# Side-chain changes in a minibinder for an Hpt domain protein

The starting design was a 91-residue minibinder that laid two helices against a largely helical Hpt domain protein from Pirellulaceae. All structures and binding effects here are computed estimates that only experiments could confirm.

Target sequence: MTEEQRIRFAEALQRLAGDEDLLIAMGAMVLDDAPVVMAELQQQIEEAQLSQAASTAHKLKGLLSTFDVGGCLLTIQQIITAAKADDQAECAQSWSKCEREIRELLAEVRAVVDPVST

Starting design: QLEEEEEEEEVGGEDYEELLRELKRILREFFNEFAEFYEEADEEEEELEEEGASNEEFNEFNERIEREMTREMRRVARKYRRIRRRLRRAQ

Co-folded model of the target and the binder:
Amino acid sequence: MTEEQRIRFAEALQRLAGDEDLLIAMGAMVLDDAPVVMAELQQQIEEAQLSQAASTAHKLKGLLSTFDVGGCLLTIQQIITAAKADDQAECAQSWSKCEREIRELLAEVRAVVDPVST
Amino acid sequence: QLEEEEEEEEVGGEDYEELLRELKRILREFFNEFAEFYEEADEEEEELEEEGASNEEFNEFNERIEREMTREMRRVARKYRRIRRRLRRAQ
Repeated sequence: MTEEQRIRFAEALQRLAGDEDLLIAMGAMVLDDAPVVMAELQQQIEEAQLSQAASTAHKLKGLLSTFDVGGCLLTIQQIITAAKADDQAECAQSWSKCEREIRELLAEVRAVVDPVST
Repeated sequence: QLEEEEEEEEVGGEDYEELLRELKRILREFFNEFAEFYEEADEEEEELEEEGASNEEFNEFNERIEREMTREMRRVARKYRRIRRRLRRAQ
């Protein structure tokens, strides 16, 4: 990892007792699993399966919480809140922003896991 | 089939691959546990909202959730380090 990456993910490293190899291994798993969970969430929102959407959003929080400190997790929480209010339209709007923020986070994680990637 | 577990033999490449699969399994279990943890925490937060909890009570709740998350990440780090030592021996 570069020094800039260590600063970017300093809180995650601290939680993992400074274990960079573990951070990279968790990052690889997040890159594998997050797109599948995101596709499930999108489908559930589109089909108005909002109880399932809240549960799937919790899966996404579990995956991303290692690497995120408040950006994506806040938007995921907005989806959960809207799903519990049975507000499909608000879920869809929040998901549009959330998806972009997750993609940005995953690009940063990709750079850590595979430094030759752009 | 139990013989698949014997594929952890000391043949370097295969032993290495089995250890990588075990690391993947441990991390996936960990992420599933985190998902359940957040779902339970959200339910507890809803109860606090219904009871009219103060901002101080929400702050204490959030701090407890963070401590529990850190404890779980340290637990995973210990499991991971045990497998990583085996990987180093296998090359």

On binder helix 1, L27, F30 and F31 gathered around target M26, while F34 and Y38 covered target G62. Helix 2 rested M73 against target R15 and offered R81 and R84 to target D19. Each variant was built on, and compared with, the current lead. Residues belong to the binder unless marked as the target's.

## E8R/M73I

E8, in helix 1, had no steady target contact, and M73 lay against target R15, L16 and T66. The pair was predicted to stabilize the complex and became the current lead. R8 also stayed off the interface, and I73 touched only target R15, so the contacts do not explain the gain.

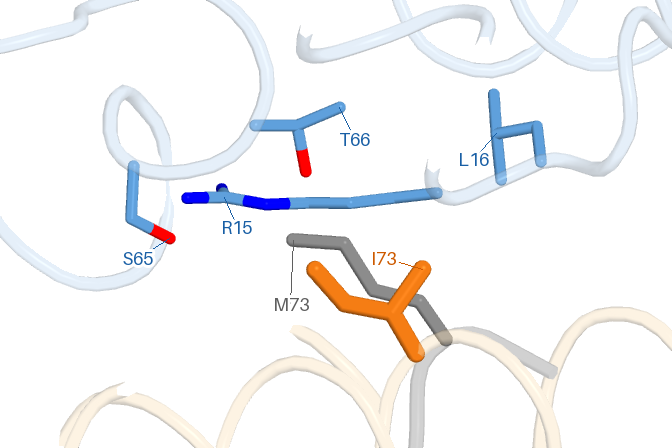
M73I near target R15, L16 and T66, with the old side chain gray, the new one orange and target residues blue. Each close-up shows one of several predicted models, with close polar atoms joined by dashes; some don't hold up in repeat predictions, and the text doesn't count them.

## A35G/Y38F

In helix 1, A35 touched target K59, and Y38 covered target K61, G62 and S65. These changes were predicted to stabilize the complex and were carried forward. G35 only grazed the target, F38 kept the tyrosine's partners, and D42 gained a hydrogen bond to target Q77. Trimming a methyl and a hydroxyl may have let the helix settle closer.

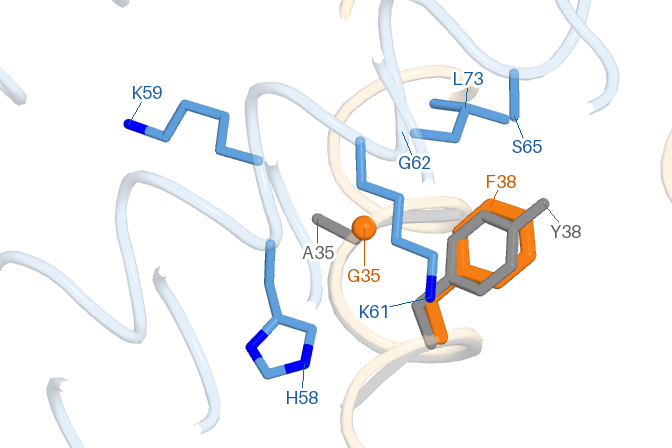
Y38F and A35G beside target H58, K59, K61, G62 and S65.

## L27F/F38S

L27 nestled against target A25, M26 and M29, and F38 lay over target K61, G62 and S65. A large destabilization was predicted, and the current lead stood. F27 added target L22 to its contacts, while S38 traded the ring's packing for a hydrogen bond to target H58. Losing that broad nonpolar surface was a likely cost, though crowding by F27 was also possible.

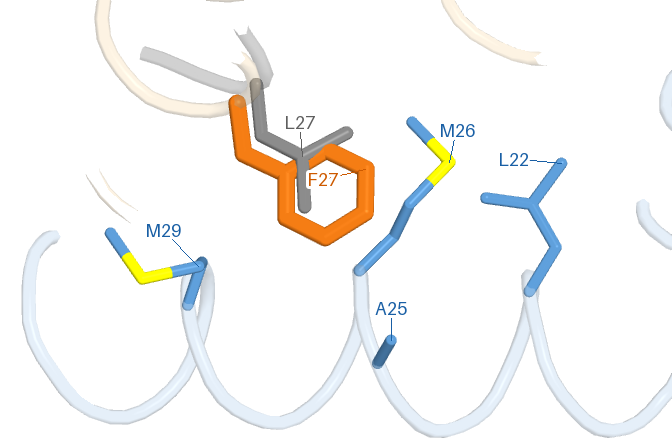
L27F among target L22, A25, M26 and M29.

## G35Q/D42Y

G35 skimmed target H58, K59 and G62. D42 hydrogen-bonded to target H58 and Q77 and formed a salt bridge with target K61. The variant was predicted to destabilize the complex and was dropped. Q35 met target K59, and Y42 replaced the polar bonds with packing on target A54, S55, H58 and K84. F38 lost target K61 and S65, suggesting that the added bulk displaced the helix.

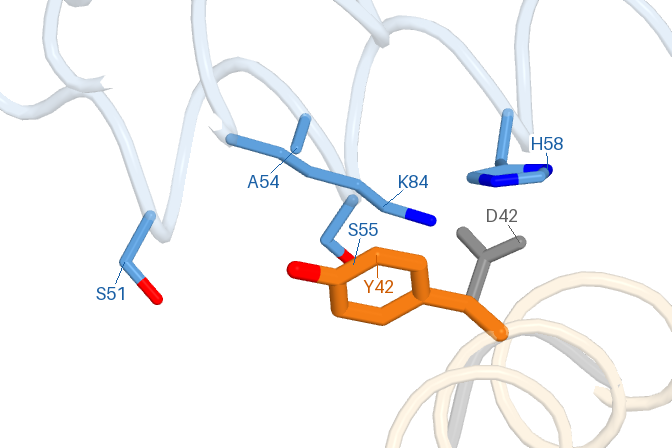
D42Y near target A54, S55, H58 and K84, with the old binder overlaid on the new pose.

## L27V/A77E

L27 touched target A25, M26 and M29, while A77, in helix 2, just brushed target L22. The predicted effect was destabilizing, so neither change was kept. The shorter V27 no longer reached target A25. E77 brought negative charge close to target D19, and the salt bridges from R81 and R88 to target D19 and D21 disappeared, consistent with repulsion at this acidic patch.

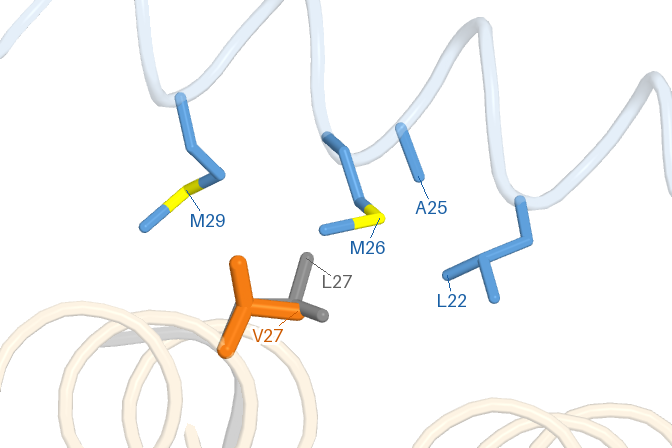
L27V facing target L22, A25, M26 and M29.

## F31L/Y80W

F31 filled a nonpolar patch of target M26, M29, V30 and L63, and Y80 rested on target L22 and A25. This pair was predicted to destabilize the complex greatly and was discarded. L31 retained only target L63, whereas W80 kept its partners and added target D21. Underfilling the patch seemed the likelier cause.

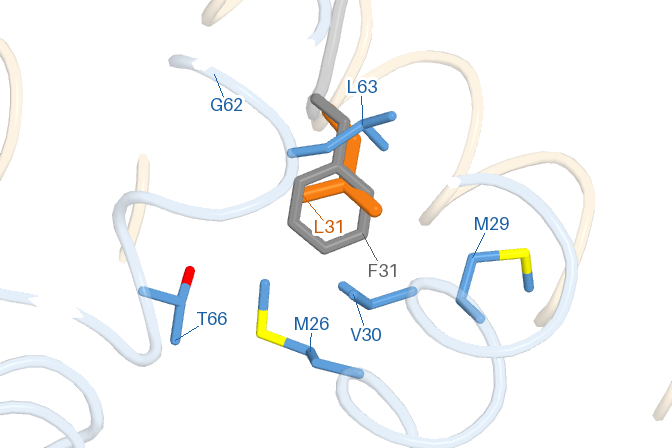
F31L amid target M26, M29, V30 and L63.

## E22L/K24Q/F34L/T70L

E22 and T70 had no steady partners, K24 touched target M29, and F34 covered target G62. Together the changes were predicted to stabilize the complex, giving a new current lead. L22 stayed off the interface, Q24 and L34 kept the existing contacts, and L70 reached target R15. Leucine against the arginine's aliphatic stem may have helped, but no change was tested alone.

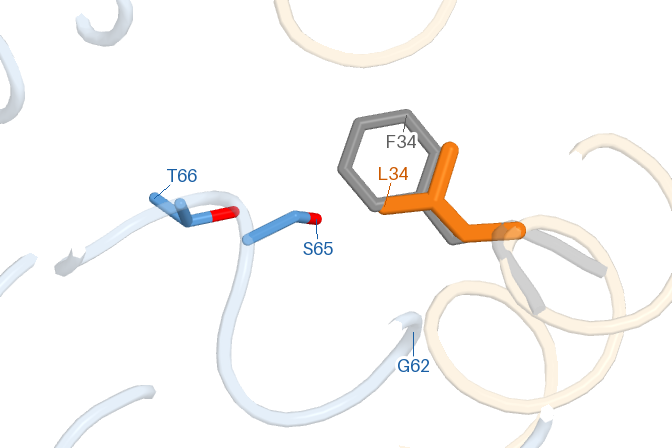
F34L next to target G62, S65 and T66.

## G35L/E46Y

G35 sat lightly against target H58, K59 and G62, and E46 formed a salt bridge with target K84. Predicted stability fell sharply, and the variant was set aside. L35 pressed on target H58 and K59, while Y46 found no steady partner. Both the lost charge pair and bulk at a close approach could have contributed.

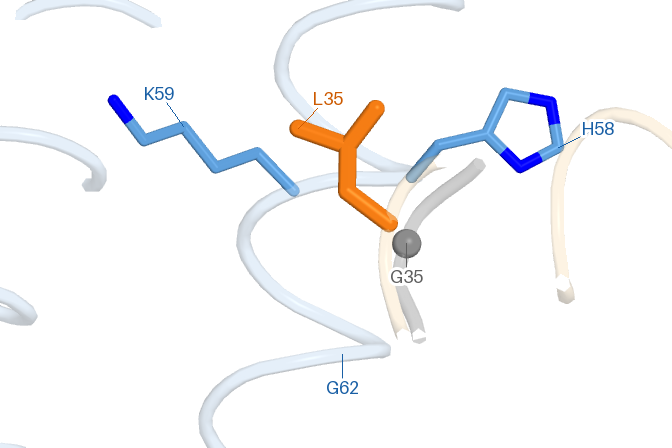
G35L opposite target H58, K59 and G62.

## E46D/R71Q

E46 paired with target K84, and R71, in helix 2, had no lasting contact. Predicted stability was essentially unchanged, and the current lead was retained. D46 preserved the salt bridge and Q71 stayed free, suggesting that either acid could serve at position 46.

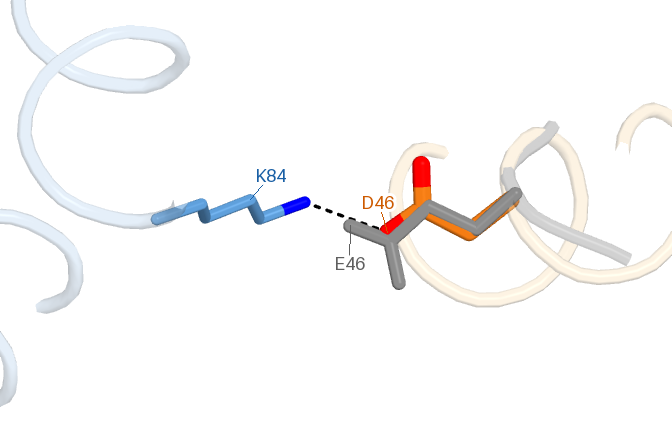
E46D beside target K84.

## Q24W/I73W

Q24 touched target M29, and I73 touched target R15. The tryptophans were predicted to leave stability about the same and were not adopted. W24 kept its partner, while W73 spread over target R15, L16, S65 and T66, hydrogen-bonding to the last. L70 lost its packing and R81 its salt bridge, which may have offset the added surface.

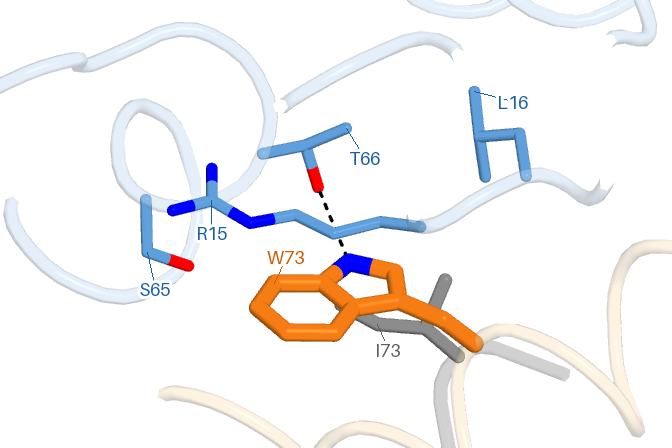
I73W against target R15, L16, S65 and T66.

## L27N/R81N

L27 lay on target A25, M26 and M29, and R81 paired with target D19. The variant was predicted to destabilize the complex severely and went no further. N27 touched target M29 and D33 but left target A25 and M26, N81 made only glancing contacts, and R28 lost its salt bridge to target D33. Asparagine probably replaced neither leucine's nonpolar surface nor arginine's charge.

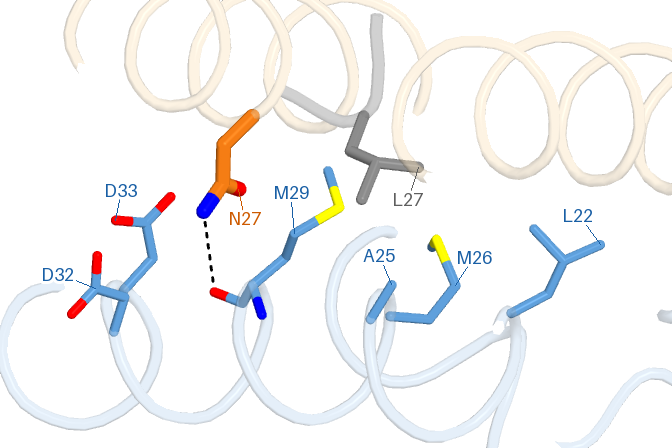
L27N near target A25, M26, M29 and D33.

## F31Y/R81I

F31 contacted target M26, M29, V30 and L63, while R81 bridged to target D19. A large loss of stability was predicted, leaving the current lead in place. Y31 kept the ring's contacts and hydrogen-bonded to the backbone of target M26. I81 touched target D19 without balancing its charge, and R88 lost target D21. Lost charge pairing was a plausible cause, as was burying a hydroxyl.

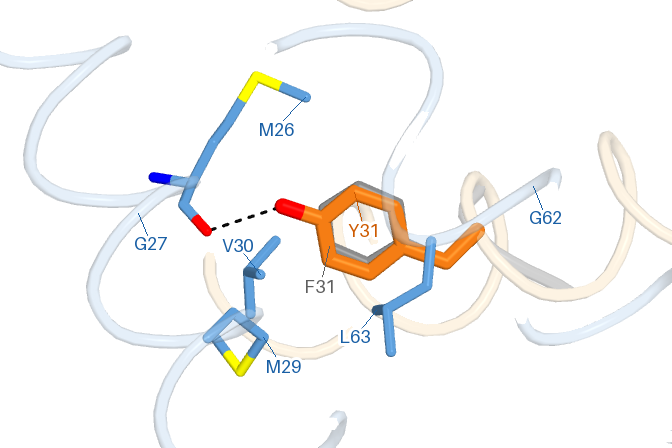
F31Y among target M26, M29, V30 and L63.

## L34I/D42A/L70Y/Y80H

L34, L70 and Y80 touched target G62, R15 and L22, respectively, and D42 hydrogen-bonded to target H58 and Q77. The set was predicted to be strongly destabilizing and was not kept. I34, Y70 and H80 held the same partners, but A42 merely leaned on target H58, and E46 lost its salt bridge. These missing polar bonds offered the clearest explanation.

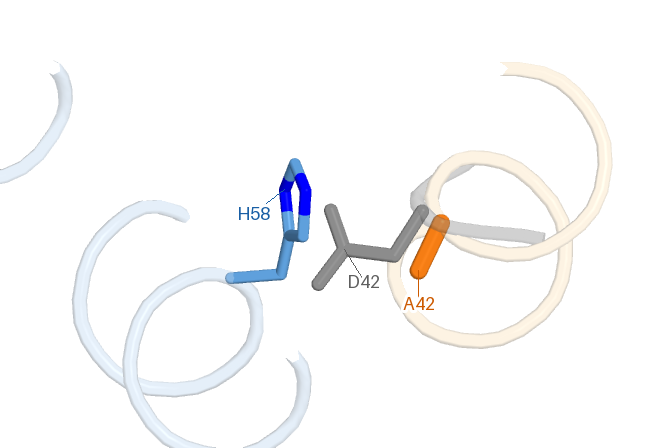
D42A beside target H58, with the old binder overlaid on the new pose.

## R82M/R89S

Neither of these helix 2 arginines contacted the target steadily. No appreciable change in stability was predicted, so the current lead remained. M82 and S89 were equally uninvolved, as might be expected away from the interface.

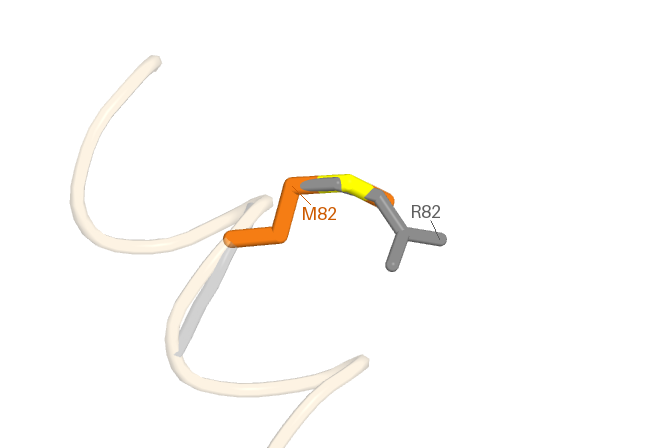
R82M, with no target residue close enough to draw.

## L34E/F38L/D42K/R84V

L34 and F38 covered target G62 and its surroundings, D42 bonded to target H58 and Q77, and R84 paired with target D19. The combination was predicted to destabilize the complex greatly and was dropped. E34 exchanged its packing for a hydrogen bond to target S65, L38 kept only target K61, and K42 and V84 had no steady partners. The losses probably compounded, and lysine was an unlikely match for this basic part of the target.

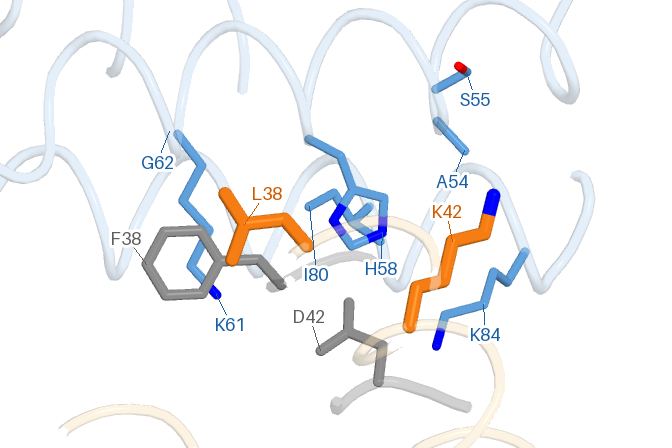
F38L and D42K near target H58, K61, G62 and K84.

## R28I/L34E/R81L/R84E

R28 touched target M29 and paired with target D33, L34 covered target G62, and R81 and R84 paired with target D19. The predicted destabilization was large, and the changes were discarded. I28 and E34 kept their packing, but all the replaced arginines' salt bridges vanished. E84 sat near target D19 and D21, probably turning attraction into repulsion.

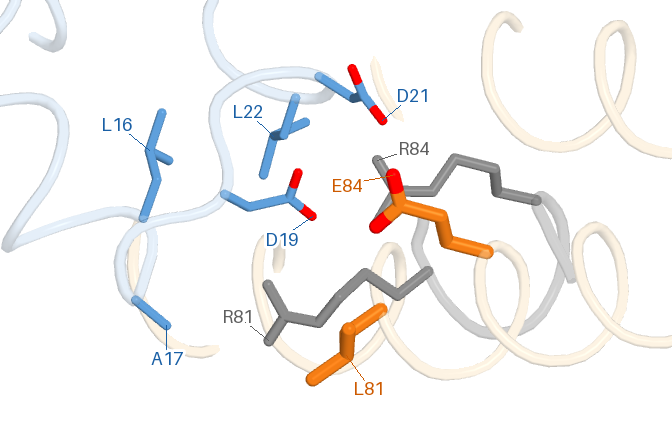
R84E and R81L near target D19 and D21.

## The final design and what the target favors

The best design combined E8R/M73I, A35G/Y38F and E22L/K24Q/F34L/T70L. It was predicted to form a far more stable complex than the starting design, with a confidently modelled interface.

Final design: QLEEEEEREEVGGEDYEELLRLLQRILREFFNELGEFFEEADEEEEELEEEGASNEEFNEFNERIEREMLREIRRVARKYRRIRRRLRRAQ

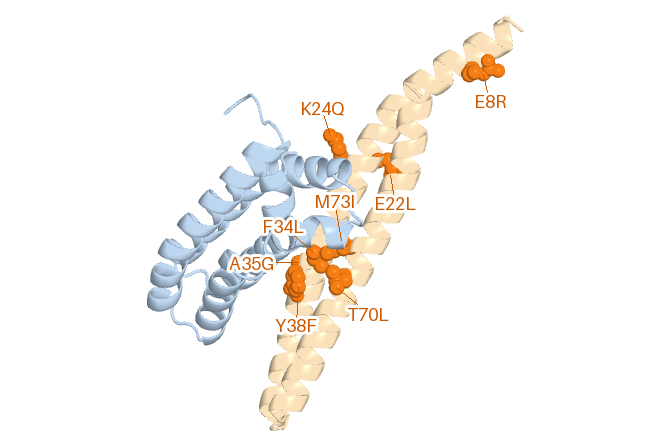
The final complex, with the target pale blue, the binder pale orange and side chains that differ from the start as orange spheres.

Because changes came in groups, the preferences at single positions remain inferences. The predictions favored a nonpolar center, with L27 and F31 on the patch around target M26 and M29, L34 and F38 over target G62, and glycine at position 35. Nearby, L70 and I73 lay against target R15, and Y80 against target L22.

Around this center, the predictions favored complementary charge: D42 toward target H58 and Q77, either acid at position 46 toward target K84, and arginines at positions 28, 81, 84 and 88 toward target D33, D19 and D21. They argued against shrinking the central hydrophobic side chains or making them polar, adding bulk at position 35, removing the acid at position 42, and placing acids near target D19.